# Design review: a minibinder against an alcohol dehydrogenase GroES domain protein

The target is an alcohol dehydrogenase GroES domain protein from Gammaproteobacteria, possibly a single domain of it. Its site is a largely helical surface, with a hydrophobic patch bordered by histidines, charged residues and loops.

Target sequence: MVDDVEPEAAALIEPFAISAHAVRRAAIQPGEQVLVVGAGPIGLGAAAIAKADGAQVVVADTSPARRDHVAQHLGLATLDPSDPQFTERLCAAFGGSLAQKVIDATGNQQAMNNTVNLIRHGGSIIFVGLFKGELQIPDPEFHKKETTMMGSRNATEEDFAKVGRLMAEGESDRRDDADPPLRFQVAG

Starting binder, 64 residues in three helices: HYLELFEGLSEEEIEGRIEIMLAMLELMLFDGIQDGEITEEEADEIYEEYQNIFQKYYKEVMNQ

Predicted complex (target, then binder):
């Protein structure tokens, strides 16, 4: 009677598809300088996918454990957004400019409200996390930077299937001179 | 369903996706331990189960 032994694998595939959907909404291009805010599962997935698409990715999270996890698994630079010099360090990480794209995966109102301060002119901000409430956007900065903001919702079954097909169609994109390949962590 | 996730990918691409998904799982399990929802032993069992599931899908894709 109970058929919900449906593998807990579905619990991983959905966050992965949500991350992929957000990166697709952001229209990440090779060479773009992308900040991902929030290093939970969705943010880690978005950072991984953006890196695979050729972006220069920095990940910000207040948790040292989460920053270490990102650095270990993805080899990406990380920053603490609570650092008083966070914006200066972000700028230095991108060679003197702020981010071209910001993906917020925190769902935290304060972090989301601050994203306008982290992008360069013409930049885009993608909100993946949902919180109940309103955003408070500094209008002068928003206009001055000609900012784009967009929301990204949960992936549907159709988006999940499309993600699989799109990744398959990109299989010729090989990693030739990258960091050492990730390996399976298996017993045996 | 899950076979479509890996369909048409190279062996290296499939391995990379599995590694990312398992890294995501580690974060979810860590949060579960911190929230008192699971024990460390339960987390280890769940992680092993997912590894086995992904190895099964990997074999199925590679045998097509």
């Amino acid at each position: 009677m109970v058929d919900d032994v449906e593998p807990e694998a579905a619990a991983l595939i959905e966050p992965f598809a949500i991350s992929a959907h957000a990166v697709r909404r952001a229209a990440i291009q090779p060479g773009e300088q992308v900040l991902v805010v929030g290093a939970g599962p969705i943010g880690l997935g978005a950072a991984a996918i953006a890196k695979a698409d050729g972006a220069q990715v920095v990940v910000a999270d207040t948790s040292p454990a989460r920053r270490d996890h990102v650095a270990q698994h993805l080899g990406l630079a990380t920053l603490d957004p609570s650092d008083p010099q966070f914006t200066e360090r972000l700028c230095a990480a991108f060679g003197g400019s702020l981010a071209q794209k910001v993906i917020d995966a925190t769902g935290n109102q304060q972090a989301m409200n601050n994203t306008v301060n982290l992008i360069r002119h013409g930049g885009s901000i993608i909100f993946v996390g949902l919180f109940k409430g309103e955003l408070q956007i500094p209008d002068p900065e928003f206009h001055k930077k000609e900012t784009t903001m967009m929301g990204s919702r949960n992936a549907t079954e159709e988006d999940f299937a499309k993600v699989g097909r799109l990744m398959a169609e990109g299989e010729s994109d090989r990693r030739d001179d990258a960091d050492p390949p990730l390996r399976f962590q298996v017993a045996g | 369903h899950y076979l479509e996730l890996f369909e048409g990918l190279s062996e290296e691409e499939i391995e990379g996706r599995i590694e990312i998904m398992l890294a995501m799982l580690e974060l979810m399990l860590f949060d579960g331990i911190q929230d008192g929802e699971i024990t460390e032993e339960e987390a280890d069992e769940i992680y092993e189960e997912y590894q086995n599931i992904f190895q099964k899908y990997y074999k199925e894709v590679m045998n097509q």

All structures here are computed rather than measured, as is every judgment of whether a mutation helps, harms or preserves binding. Each round is made on the working design, the best so far, and compared with it.

## The edge of helix 2 and the binder's N-terminal region

Round 1 introduces E19F, and predicted binding stays about the same. Binder Glu19 rests against target Arg183 and hydrogen-bonds to its backbone. In a shifted pose, the phenylalanine only grazes target His73, Leu74 and Phe184, while binder Phe30 reaches target Ala65. The hydrogen bond seems dispensable or compensated, and the mutation is not kept.

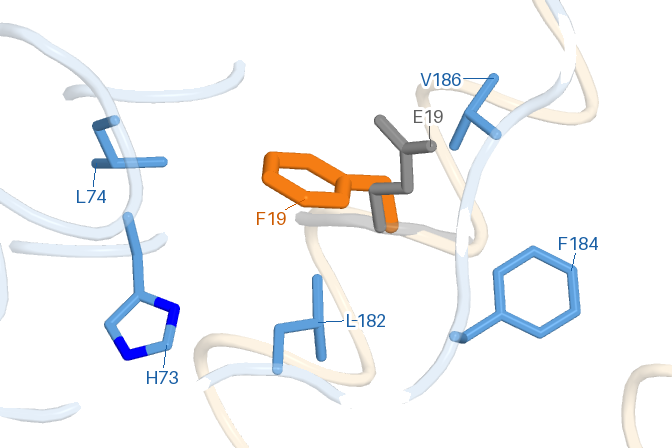
E19F near target His73, Leu74 and Phe184, with the old side chain gray, the new one orange and target residues blue. The close-ups each come from a single predicted structure, whose polar contacts are dashed; the text follows the consensus of the predictions, so the two can differ.

Round 2, E4M, leaves the modelled interface about as good as before. Neither side chain holds a contact with the target. The pose shifts so that binder Met28 meets target Leu12 and binder Phe30 meets target Ala65, without net benefit. Glu4 stays in the binder.

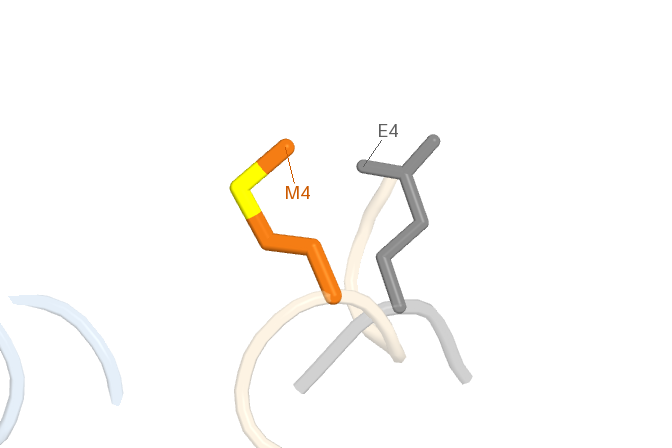
E4M, with no target residue close enough to draw.

In round 3, E7K has little effect on predicted binding. This binder loop position has no lasting target contact with either charge, which probably explains why the reversal is tolerated despite a shifted pose. The working design is unchanged.

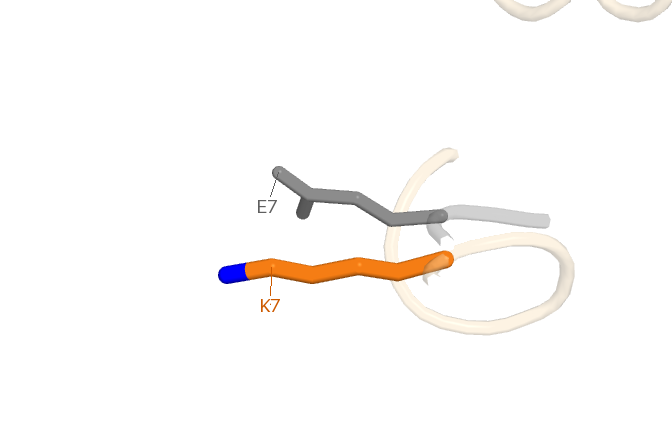
E7K, with no target residue within drawing distance.

## Helix 2 and the surface around target Arg66, His69 and His73

Round 4 makes L27F, which is predicted to weaken binding. Binder Leu27 lies against target Gly40, Pro41 and His69, whereas the variant cannot be placed reliably. A rigid aromatic ring may be too bulky so near the target backbone. Leucine is retained.

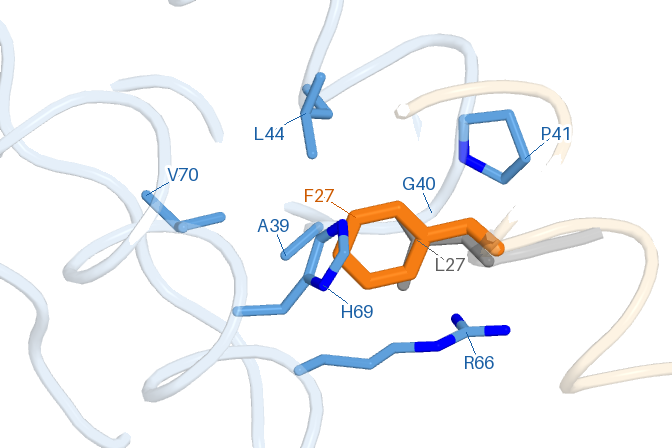
L27F overlaid on the earlier pose, beside target Gly40, Pro41, Leu44 and His69.

Round 5 pairs E13W with A23V, and the modelled interface deteriorates. Binder Glu13 has no persistent contact, but binder Ala23 touches target His73 and makes a backbone hydrogen bond to target His69. The variant's pose is uncertain. Crowding by the branched valine is plausible, although the tryptophan cannot be excluded as a cause. Both are dropped.

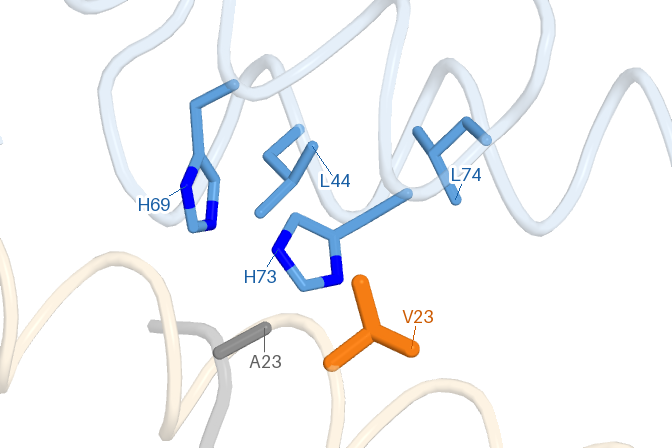
A23V among target Leu44, His69, His73 and Leu74.

With D31Q in round 6, binding is predicted to weaken. Binder Asp31 forms a salt bridge with target Arg66. Glutamine can hydrogen-bond but lacks the negative charge, which may be why the variant finds no dependable pose. Aspartate stays.

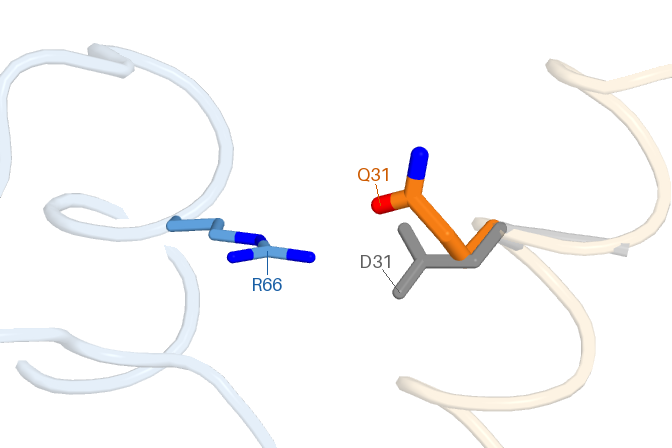
D31Q overlaid on the earlier pose, beside target Arg66.

Round 7 tries E13V, and the modelled interface holds level. The pose shifts, but neither residue engages the target consistently, and the mutation is not adopted. This tolerance casts some suspicion on A23V in round 5, though valine at position 13 says little about a much larger tryptophan.

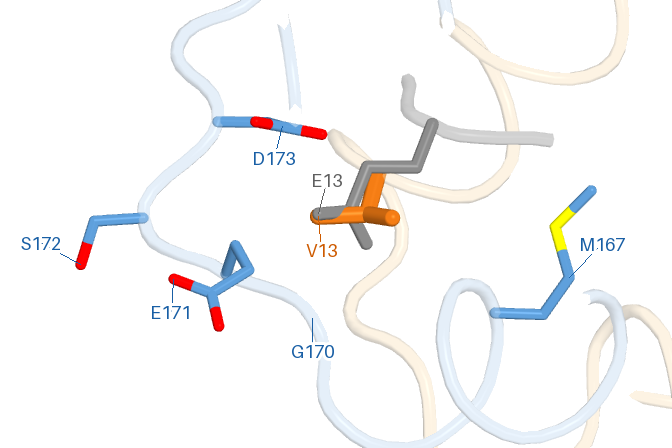
E13V with target Met167, Glu171 and Asp173.

Round 8 combines E19K and E26D, leaving predicted binding essentially unchanged. Binder Lys19 gives up the contacts with target Arg183. The shorter binder Asp26 keeps the hydrogen bond to target His73 and also touches and hydrogen-bonds to target His69. As the pose shifts, binder Ile53 meets target Glu6. Gains and losses may cancel, and neither mutation is kept.

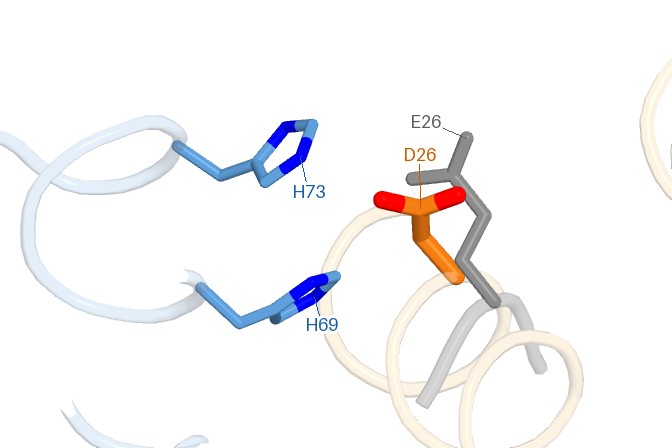
E26D beside target His69 and His73.

## Target Phe16 and the neighboring helix 2 contacts

Round 9 makes L5F, and the modelled interface improves. Both binder side chains lie against target Phe16, but phenylalanine offers a broader, aromatic surface that may suit that ring better. The accompanying shift could also contribute: binder Met28 gains target Leu12, while binder Met24 loses target Gly45. L5F enters the working design.

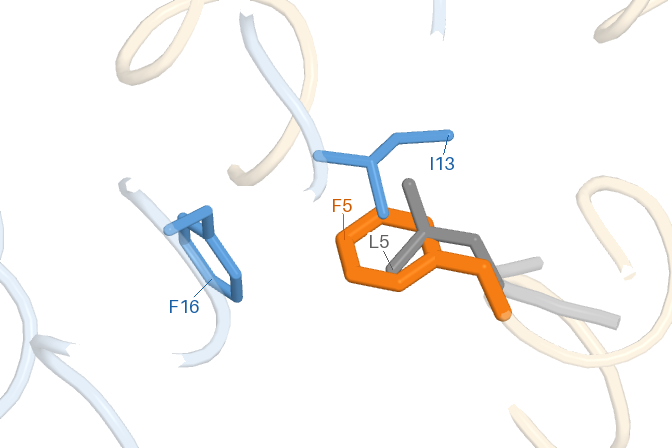
L5F beside target Ile13 and Phe16.

A23P, in round 10, is predicted to weaken binding sharply. Binder Ala23 now nestles against target Leu44 and His73, keeping its backbone hydrogen bond to target His69. Proline lacks an amide hydrogen and probably distorts helix 2 at this close approach. No reliable pose emerges, and alanine remains.

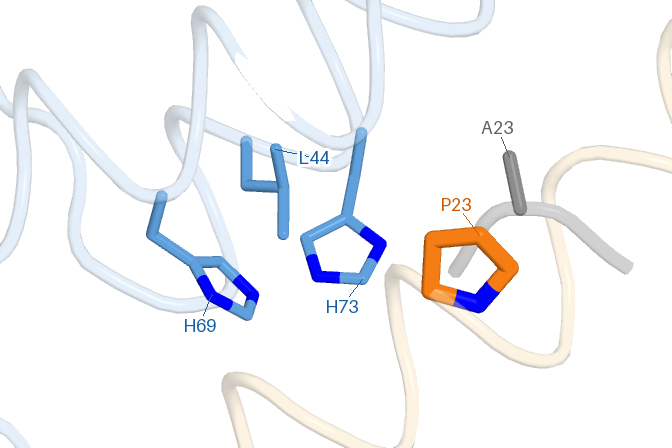
A23P with target Leu44, His69 and His73.

In round 11, D31Y makes the modelled interface deteriorate severely. Tyrosine cannot reproduce the salt bridge to target Arg66, and the variant's placement is uncertain. Both neutral replacements fare poorly despite their different sizes, suggesting that the charge matters. The binder keeps Asp31.

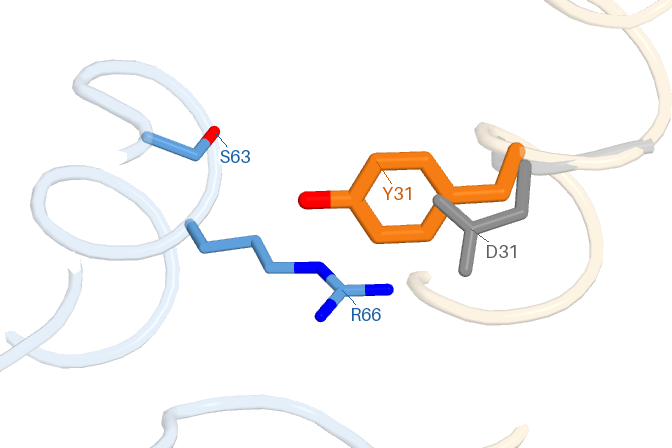
D31Y overlaid on the earlier pose, near target Ser63 and Arg66.

## Helices 2 and 3 around target Leu12

Round 12 brings R17K and Y50F, together predicted to weaken binding greatly. Binder Lys17 touches target Phe16 as arginine does. Binder Phe50 still lies against target Glu8 and Leu12, but loses tyrosine's hydrogen bond to the Glu8 backbone. In the shifted pose, binder Ile53 gains target Glu6, binder Ala23 leaves target Leu44, and binder Met28 leaves target Leu12 and Pro15. The hydroxyl may help hold the binder in register, but its effect is not isolated from R17K. Both mutations are discarded.

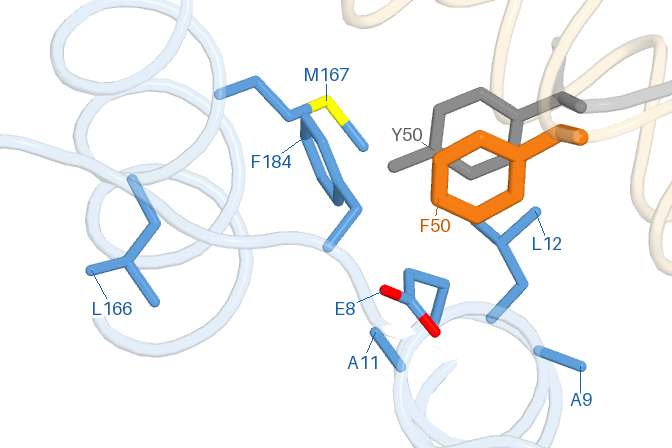
Y50F with target Glu8, Ala9, Leu12 and Leu166.

Round 13 tests M28W, and the modelled interface deteriorates. Tryptophan touches the same target residues as methionine: Leu12, Pro15 and Pro41. However, the pose shifts and binder Ala23 loses target Leu44, suggesting that the stiff ring displaces the helix where a flexible chain fits. Methionine is kept.

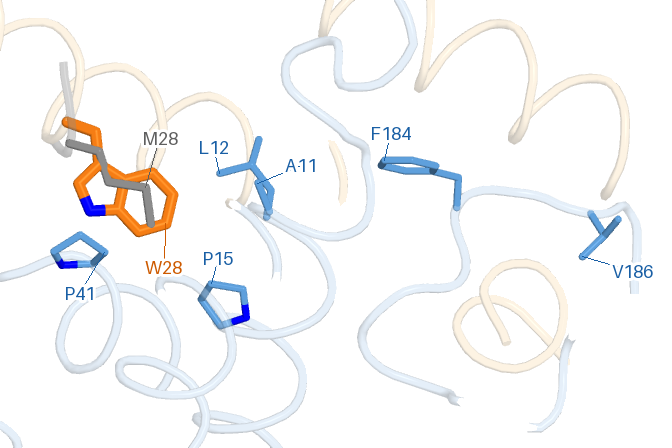
M28W among target Leu12, Pro15 and Pro41.

F54I and Y57N, in round 14, are predicted to weaken binding. Binder Phe54 rests on target Leu12, which isoleucine scarcely reaches. Binder Tyr57 brushes target Glu6 and Ala9, while asparagine holds no contact. The pose shifts, and binder Met28 loses target Leu12 and Pro15. Poorer cover of that leucine is a plausible cause, though neither mutation is tested alone. Neither is carried forward.

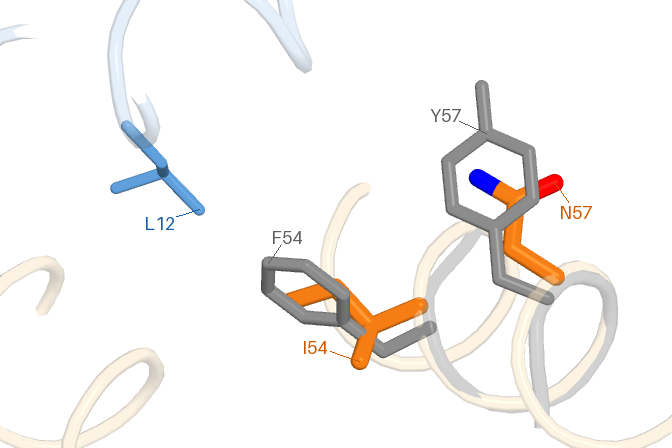
F54I and Y57N with target Leu12.

Round 15 introduces M21W, and the modelled interface deteriorates markedly. Binder Met21 fits among target Leu12, Ile13 and Phe16. The variant has no trustworthy pose, perhaps because this part of the patch has no room for an indole ring. The working design retains methionine.

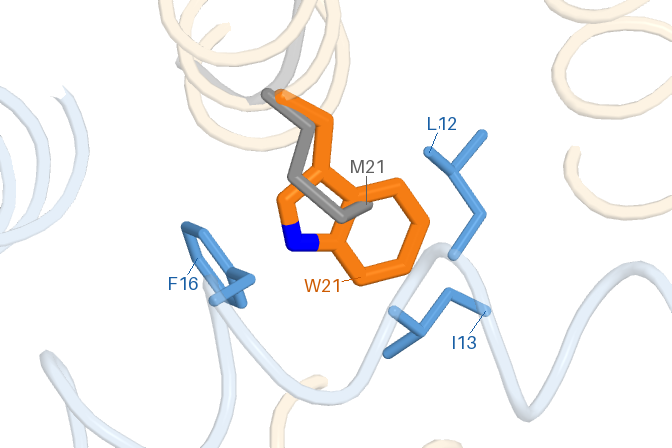
M21W among target Leu12, Ile13 and Phe16.

## Along helix 3

Round 16 combines D44E and Y57V, which are predicted to strengthen binding greatly. Binder Asp44 has no stable contact, whereas Glu44 lies against target Pro181 and Phe184 and forms a salt bridge with target Arg183. Binder position 57 stays marginal, brushing target Val5 and Ala9 instead of Glu6 and Ala9. Glutamate's longer reach and greater helix preference may help. However, the binder adopts a different pose and the mutations arrive together, so neither earns sole credit. Both are kept.

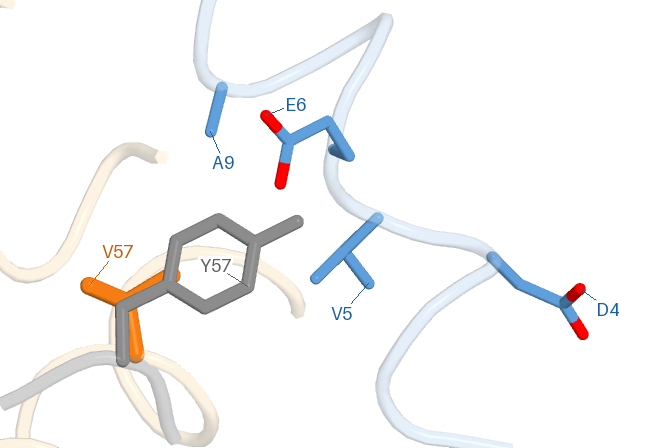
Y57V near target Val5, Glu6 and Ala9.

## The whole interface

The best design carries L5F, D44E and Y57V. Its modelled interface is confidently placed and far better than the starting one.

Final sequence: HYLEFFEGLSEEEIEGRIEIMLAMLELMLFDGIQDGEITEEEAEEIYEEYQNIFQKVYKEVMNQ

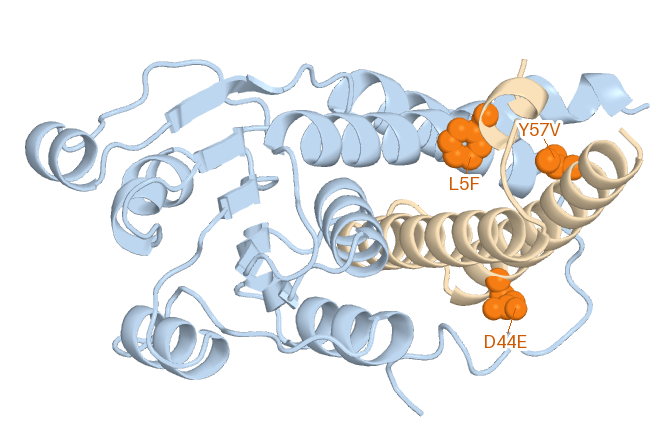
The final complex, with the target pale blue, the binder pale orange and the L5F, D44E and Y57V side chains as orange spheres.

The predictions favor a hydrophobic center over target Leu12, Pro15, Phe16 and Pro41. On the binder, that means aromatic Phe5 and probably Phe54, flexible methionines at 21 and 28 alongside the untested Met24, leucine at 27 and a small, helix-compatible alanine at 23.

Around this center, they favor a negative charge at binder position 31 facing target Arg66, and probably the binder's Tyr50 hydroxyl facing the target Glu8 backbone, with binder Arg17 best left in place. In the final pose, binder Glu26 and Glu44 pair with target Arg183, while binder Leu29, Ile33 and Tyr47 cover target Phe184.

The substitutions tried singly at binder positions 4, 7, 13 and 19 offer no predicted gain. The changes to avoid, by these predictions, are bulky aromatics at 21, 27 and 28, proline at 23 and loss of the charge at 31.